Review of a minibinder against the periplasmic component of the mercuric transport protein

The binder covered a patch of helices and adjoining loops on the mercuric transport protein periplasmic component from Pseudomonadota. The patch was largely nonpolar, with a pair of cysteines and a few charged side chains.

Target sequence: MKIKWAAMVLLFFGSVTSYAAEADQTVVFDVQKMTCATCPIAVRTAIRRVDGVKSVRVSFEDKSAVVTFDPSTTSTAVIAKASTDVGFPATARVSE

Starting binder, 63 residues: PPYSKEEVERVIRELLEAIKDFVENGGSPEEEALYLDFPENVKKNPEQVPAAELLIDELKAAQ

This is the structural model for those sequences.
């Protein structure tokens, strides 16, 4: 077969488009045992240390953390575990 | 795992020392008051000993 370049071009086009960057995700976590004024600092510190977390906003009033992260590096399960492991059980909120 | 009374007391002592050092190095009175709330919380919630360890490290790094 003498048309090697045509086959490579088709494969190349298919490969290039499936790609590149996933957008950062923002997910709200419900955080338990946030019973003290200092607790939000501890939760934020624990979550911020997770590789791939871009930002964390913890609300004592809402008992929640709003986390923006790179889904190719981390996940809601990893983030929830980070908070849970330091004594603040966290669950990703379903946004409905 | 459950944390012993001795372990909780050690962590509380270290946290109080870290808060004191933070204030002596220019930490604000509002932040001091905020951090001083956590030692009692660890007494009531021993599962939060790891959170206290994180706060100790954070306070030391802030200096």
């Amino acid at each position: 077969m003498k048309i090697k370049w045509a086959a490579m071009v088709l494969l190349f086009f298919g490969s290039v488009t499936s790609y590149a960057a996933e957008a950062d995700q923002t997910v709200v976590f419900d955080v338990q045992k946030m019973t003290c004024a200092t607790c939000p600092i501890a939760v934020r510190t624990a979550i911020r240390r997770v590789d791939g977390v871009k930002s964390v906003r913890v609300s004592f009033e809402d008992k929640s953390a709003v986390v923006t992260f790179d889904p190719s590096t981390t996940s809601t399960a990893v983030i929830a575990k980070a908070s849970t492991d330091v004594g603040f059980p966290a669950t990703a909120r379903v946004s409905e | 795992p459950p944390y012993s009374k001795e372990e909780v007391e050690r962590v509380i002592r270290e946290l109080l020392e870290a808060i004191k050092d933070f204030v002596e190095n220019g930490g604000s009175p509002e932040e001091e008051a905020l951090y001083l709330d956590f030692p009692e919380n660890v007494k009531k919630n021993p599962e939060q000993v790891p959170a206290a360890e994180l706060l100790i490290d954070e306070l030391k790094a802030a200096q």

All structures and binding outcomes described here came from computational prediction, not measurement.

In the starting model, the binder's second helix lay against the target from Thr35 to Ile41 and reached Phe88. The binder's following loop met target Lys33, Gly87 and Phe88, and its third helix covered target Ile41, Ala42, Ala46, Arg49 and Val86. Each trial made substitutions in the best binder so far, called the incumbent.

Trial 1. With Leu34 to Ala and Glu47 to His, predicted binding went down. Binder Leu34, in the second helix, had rested on target Ala37, Thr38 and Ile41, while Glu47, in the loop, had formed a salt bridge with target Lys33. Less nonpolar surface or the missing negative charge could explain the decline. The variant could not be placed reliably, so its own contacts were unknown, and the starting design stayed the incumbent.

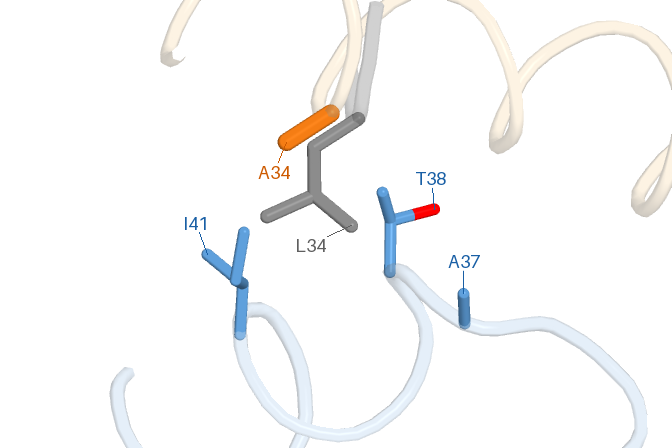
Binder Leu34 to Ala, with the old side chain gray, the new one orange, and target Ala37, Thr38 and Ile41 blue. Throughout, dashed lines are the polar contacts of just the one model drawn; a bond that most other predictions lack is treated as absent in the text.

Trial 2. The variant carrying Glu47 to Lys and Leu55 to Ile was predicted to be a far weaker binder than the incumbent. Lysine put a positive charge where target Lys33 had found an acidic partner. Isoleucine reshaped a third-helix side chain that had fitted against target Ile41 and Ala42. Repulsion and poorer packing were both plausible.

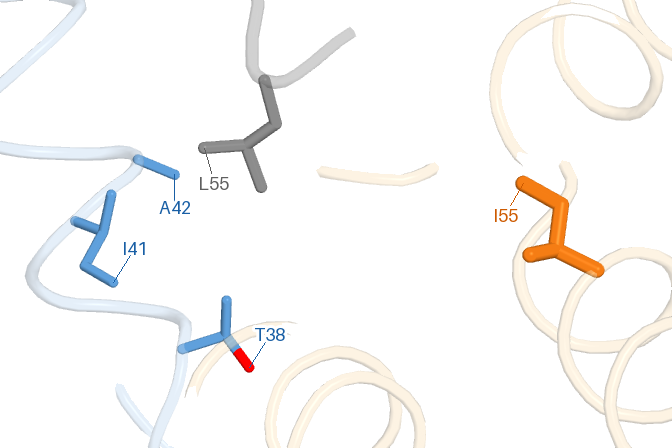
Leu55 to Ile, overlaid on the incumbent's pose beside target Thr38, Ile41 and Ala42.

Trial 3. Versus the incumbent, Leu54 to Asp with Glu58 to Asp was modelled to bind far worse. In the third helix, binder Leu54 had lain against target Ala46, Arg49 and Val86, whereas Glu58 had only grazed target Thr45 and Arg48. A short, charged aspartate probably replaced leucine's packing poorly, even near an arginine, though its effect was not isolated.

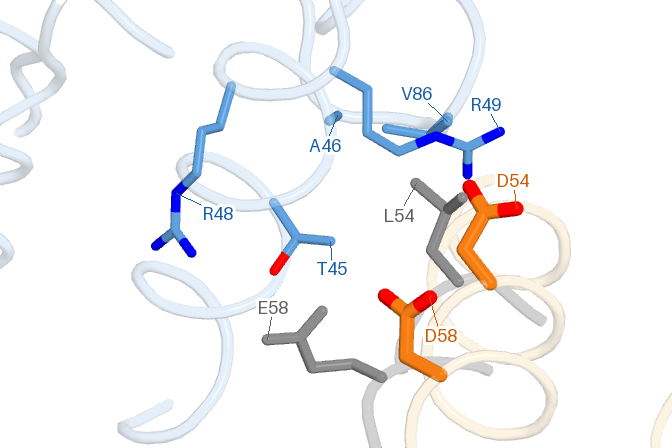
Leu54 to Asp and Glu58 to Asp, overlaid on the incumbent's pose near target Thr45, Ala46, Arg48, Arg49 and Val86.

Trial 4. Changing Leu34 to Val and Asp37 to Tyr greatly decreased the binder's computed affinity. Binder Asp37, in the second helix, had hydrogen-bonded to the backbone of target Ala37. A bulky tyrosine seemed unlikely to reproduce that close geometry, and valine offered less reach than leucine.

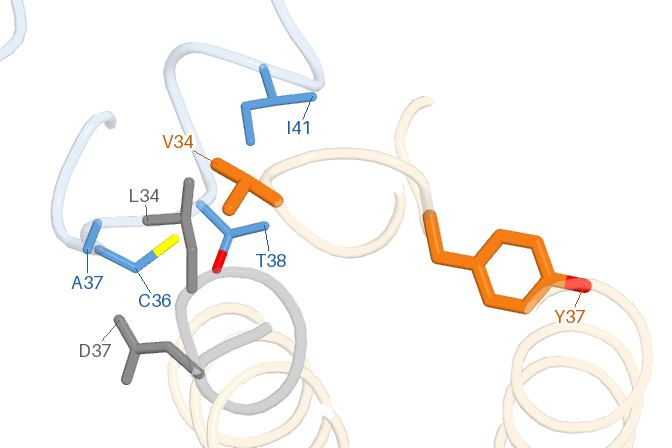
Leu34 to Val and Asp37 to Tyr, superimposed on the earlier pose with target Cys36, Ala37, Thr38 and Ile41.

Trial 5. For Phe38 to Leu with Leu55 to Ala, the prediction was much weakened binding. The ring of binder Phe38 had extended from the second helix to target Cys36, Thr38, Cys39 and Phe88. Aromatic rings pack well against sulfur and other rings, and shrinking both binder residues may have hollowed out the nonpolar interface.

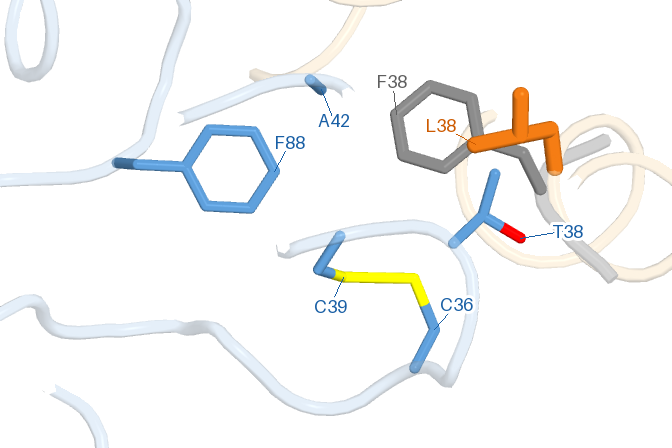
Phe38 to Leu, superimposed on the earlier pose among target Cys36, Thr38, Cys39 and Phe88.

Trial 6. With Gln48 to Asn and Glu58 to Tyr, expected binding fell sharply. Binder Gln48, in the loop, had hydrogen-bonded to the backbone of target Gly87 and leaned on Gly87 and Phe88. Asparagine, one carbon shorter, may have been unable to reach, while tyrosine added bulk at a marginal contact.

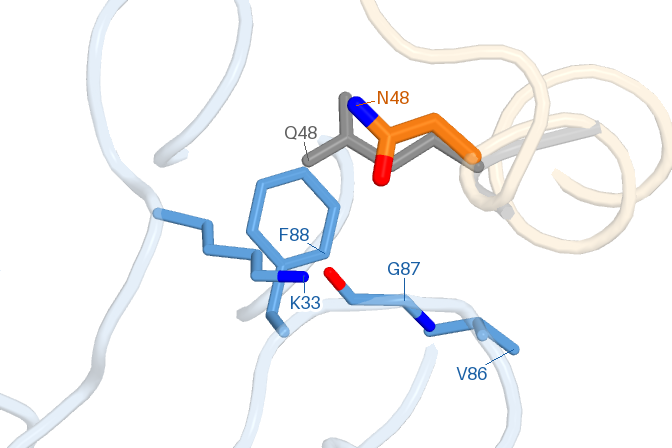
Gln48 to Asn, laid onto the incumbent's pose near target Lys33, Val86, Gly87 and Phe88.

Trial 7. Built from the incumbent, the variant with Leu34 to Gln and Ala51 to Met was by far the weaker binder in the prediction. Binder Ala51, in the third helix, had sat against target Val86 and Phe88, where methionine may have lacked room. Glutamine also made a nonpolar contact residue polar.

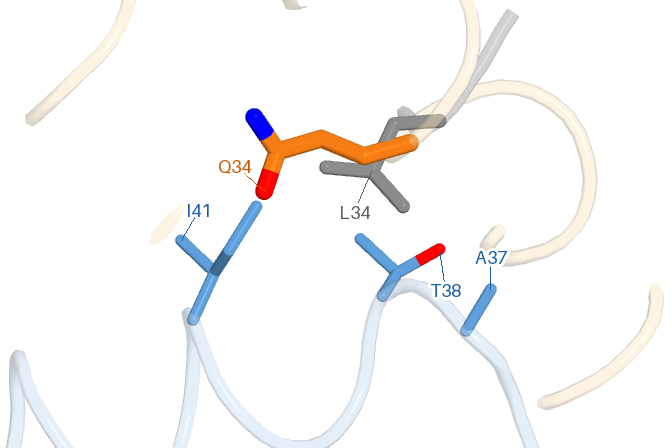
Leu34 to Gln, laid onto the incumbent's pose beside target Ala37, Thr38 and Ile41.

Trial 8. Compared with the incumbent, Glu47 to Ser with Glu58 to Asp was predicted to bind much worse. Serine could not keep the salt bridge to target Lys33, while aspartate kept its charge but shortened the reach toward target Arg48. The lost bridge was a reasonable suspect, although Glu58 to Asp had also featured in trial 3.

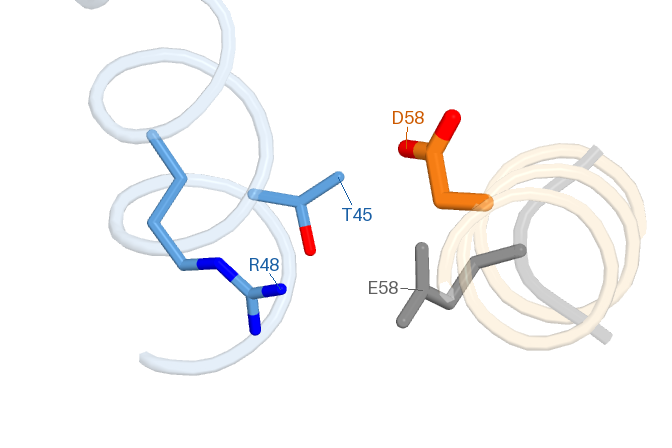
Glu58 to Asp, with target Thr45 and Arg48.

Trial 9. Within the binder, Glu47 to Asn and Leu55 to His steeply lowered modelled affinity. Asparagine offered target Lys33 no opposite charge, and histidine's polar ring was probably a poor match for target Ile41 and Ala42.

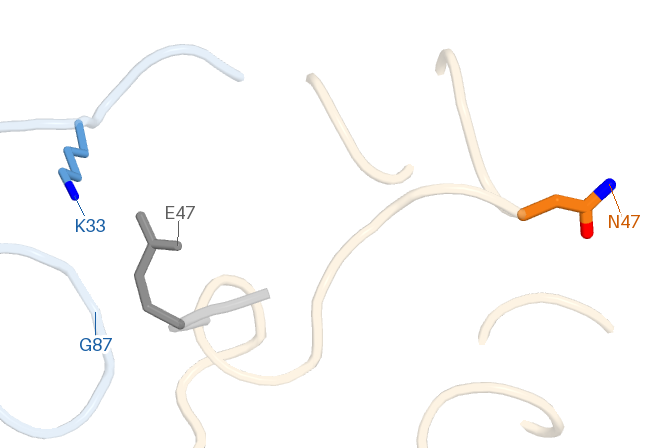
Glu47 to Asn, overlaid on the earlier pose near target Lys33 and Gly87.

Trial 10. For Leu34 to Ile with Asp37 to Gln, the computed result was far weaker binding. Isoleucine preserved leucine's size and nonpolar character but moved its branch point. Glutamine, longer than aspartate and neutral, may have disturbed the hydrogen bond to target Ala37. The two effects could not be separated.

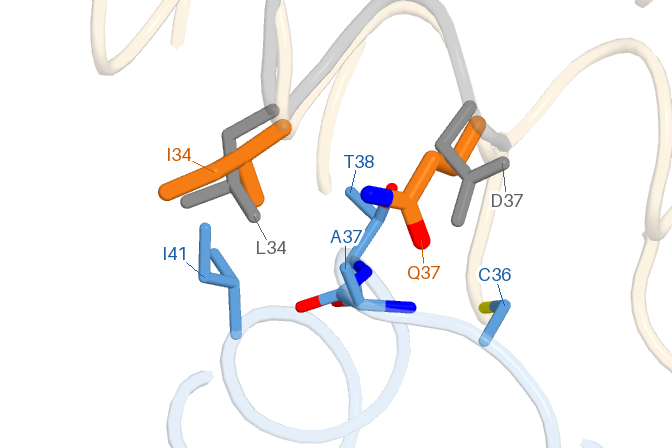
Leu34 to Ile and Asp37 to Gln, overlaid on the earlier pose with target Cys36, Ala37, Thr38 and Ile41.

Trial 11. With Pro50 to Arg and Leu55 to Trp, predicted binding dropped a long way. Binder Pro50, early in the third helix, had touched target Val86. Arginine exchanged its compact ring for a flexible, charged chain, and tryptophan may have crowded target Ile41 and Ala42.

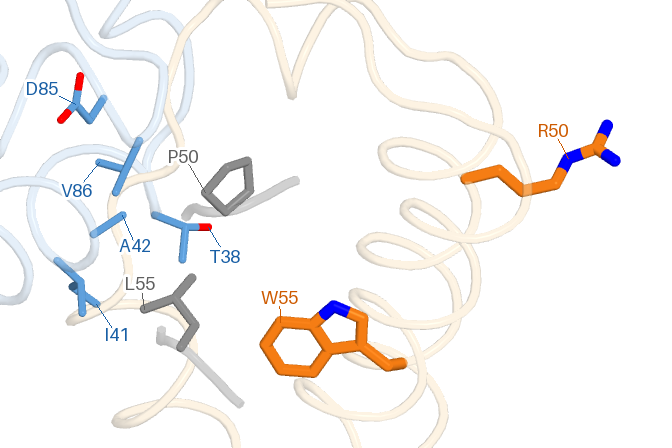
Pro50 to Arg and Leu55 to Trp, set onto the incumbent's pose near target Ile41, Ala42, Asp85 and Val86.

Trial 12. The variant combining Glu47 to Ser and Leu55 to Ser was expected to be a much weaker binder than the incumbent. Small, polar serines presumably replaced neither the charge pairing with target Lys33 nor the nonpolar cover over target Ile41 and Ala42.

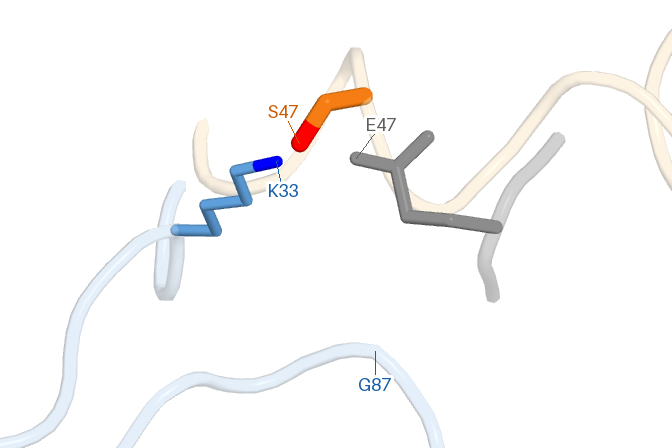
Glu47 to Ser, set onto the incumbent's pose beside target Lys33 and Gly87.

Trial 13. Against the incumbent, Phe38 to Ala with Asn41 to Asp was computed to bind far worse. Binder Asn41, in the second helix, had hydrogen-bonded to target Thr35 and touched Cys36. Aspartate removed a hydrogen-bond donor and added a charge, while alanine probably left a gap beside the target's cysteines.

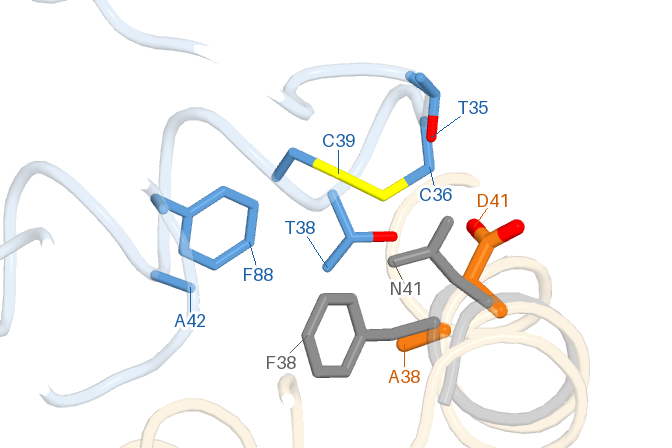
Phe38 to Ala and Asn41 to Asp, superimposed on the earlier pose with target Thr35, Cys36, Cys39 and Phe88.

Trial 14. Changing Glu47 to Arg and Leu54 to Arg greatly reduced predicted affinity. The original residues had contacted target Lys33 and Arg49 respectively, so each new arginine may have faced a like charge.

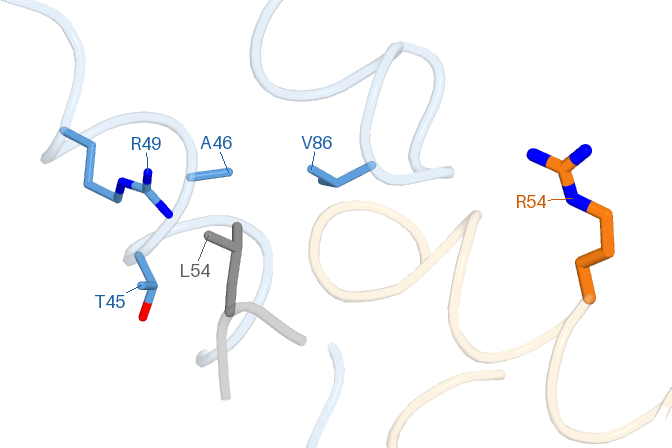
Leu54 to Arg, laid onto the earlier pose near target Thr45, Ala46, Arg49 and Val86.

Trial 15. For Pro50 to Asn with Ala51 to Trp, modelled binding was severely weakened. Both compact binder residues had rested on target Val86, and tryptophan may have held the helix away from it. As with every preceding variant, no dependable bound arrangement emerged to confirm the explanation. The starting design remained the incumbent.

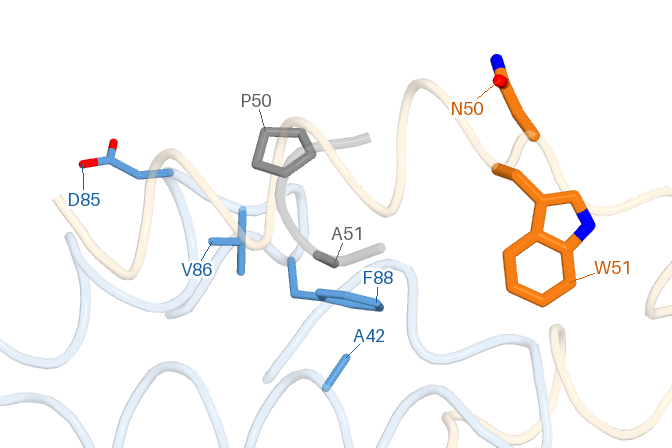
Pro50 to Asn and Ala51 to Trp, laid onto the earlier pose with target Ala42, Asp85, Val86 and Phe88.

Trial 16. With Leu34 to Ile and Asn41 to His, predicted binding rose greatly, and both substitutions were carried forward. Binder His41 gave up asparagine's hydrogen bond but lay against target Thr35, Cys36 and Cys39, while binder Phe38 lost its contact with Cys39. Binder Ile34 kept its backbone hydrogen bond to target Thr38 and its contact with Ile41, but no longer packed against Ala37 or Thr38. Binder Asp37 gained packing against target Ala37. The histidine ring may have covered the cysteine pair better than an amide had, although neither substitution was tested alone. Isoleucine's presence here also suggested that the loss in trial 10 owed more to Asp37 to Gln, or to that particular pairing.

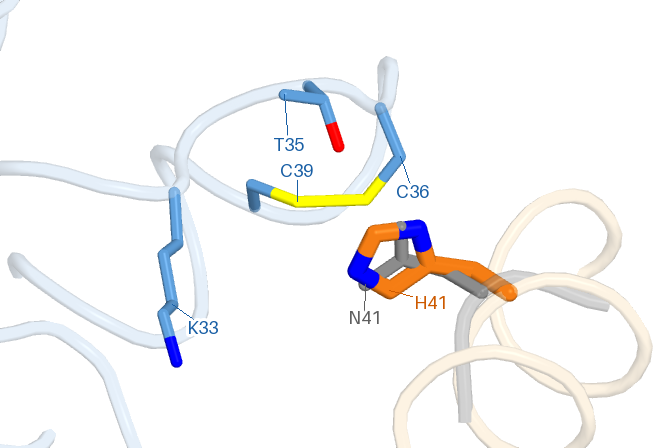
Asn41 to His, with target Lys33, Thr35, Cys36 and Cys39.

Trial 17. Built from the new incumbent, the variant with Pro1 to Ser and Asp57 to Glu was predicted to be the stronger binder, and it was kept. Neither position, at the binder's amino terminus and in its third helix, contacted the target consistently before or after. Elsewhere, binder Gln48 gained a hydrogen bond to the backbone of target Lys33, and binder Ala51 picked up a contact with target Phe88 that the starting model had also shown. The contacts did not explain how these substitutions produced the gain.

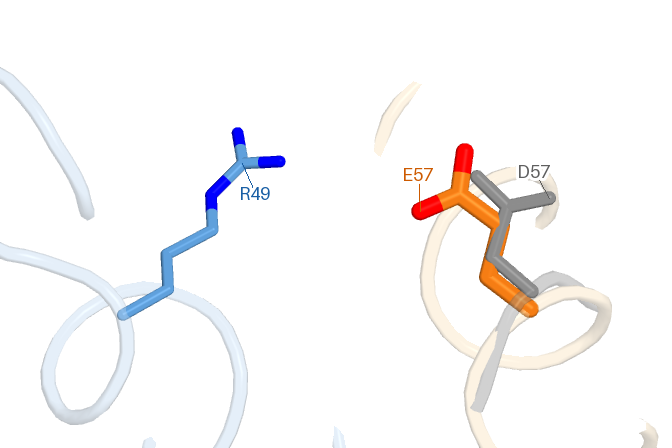
Asp57 to Glu, with target Arg49.

The best design overall came from trial 17 and carried Pro1 to Ser, Leu34 to Ile, Asn41 to His and Asp57 to Glu. It was predicted to bind far better than the start, with a confidently modelled interface.

Final sequence: SPYSKEEVERVIRELLEAIKDFVENGGSPEEEAIYLDFPEHVKKNPEQVPAAELLIEELKAAQ

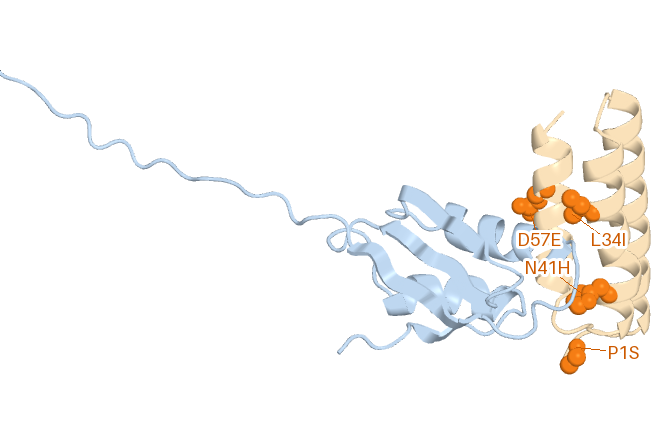
The whole final complex, with the target pale blue, the binder pale orange and the side chains that differ from the start as orange spheres.

The predictions favored closely fitted nonpolar contacts supported by hydrogen bonds to the target's backbone. Because substitutions always came in pairs, preferences at single positions remained inferences. In the binder's second helix, the favored arrangement put two rings, Phe38 and His41, over the target's cysteines, a short acidic Asp37 against target Ala37, and Ile34 beside target Thr38. Binder Tyr35 covered target Ile41 but was never varied. In the binder's loop, Glu47 supplied a negative charge for target Lys33, and Gln48 had the length to reach the backbone of target Lys33 and Gly87. In the third helix, compact Pro50 and Ala51 suited target Val86, Leu54 suited target Ala46, Arg49 and Val86, and Leu55 suited target Thr38, Ile41 and Ala42.

The predictions disfavored binders that neutralized or reversed the charge of Glu47, shrank Phe38 or Gln48, replaced Asp37 or Pro50, enlarged Ala51, or put a charge at position 54 or an acid at 41. Variants with a smaller or polar residue at 34, or with Glu58 replaced, also fared worse. So did every variant that replaced Leu55, whether the new side chain was smaller, larger, polar or merely differently branched.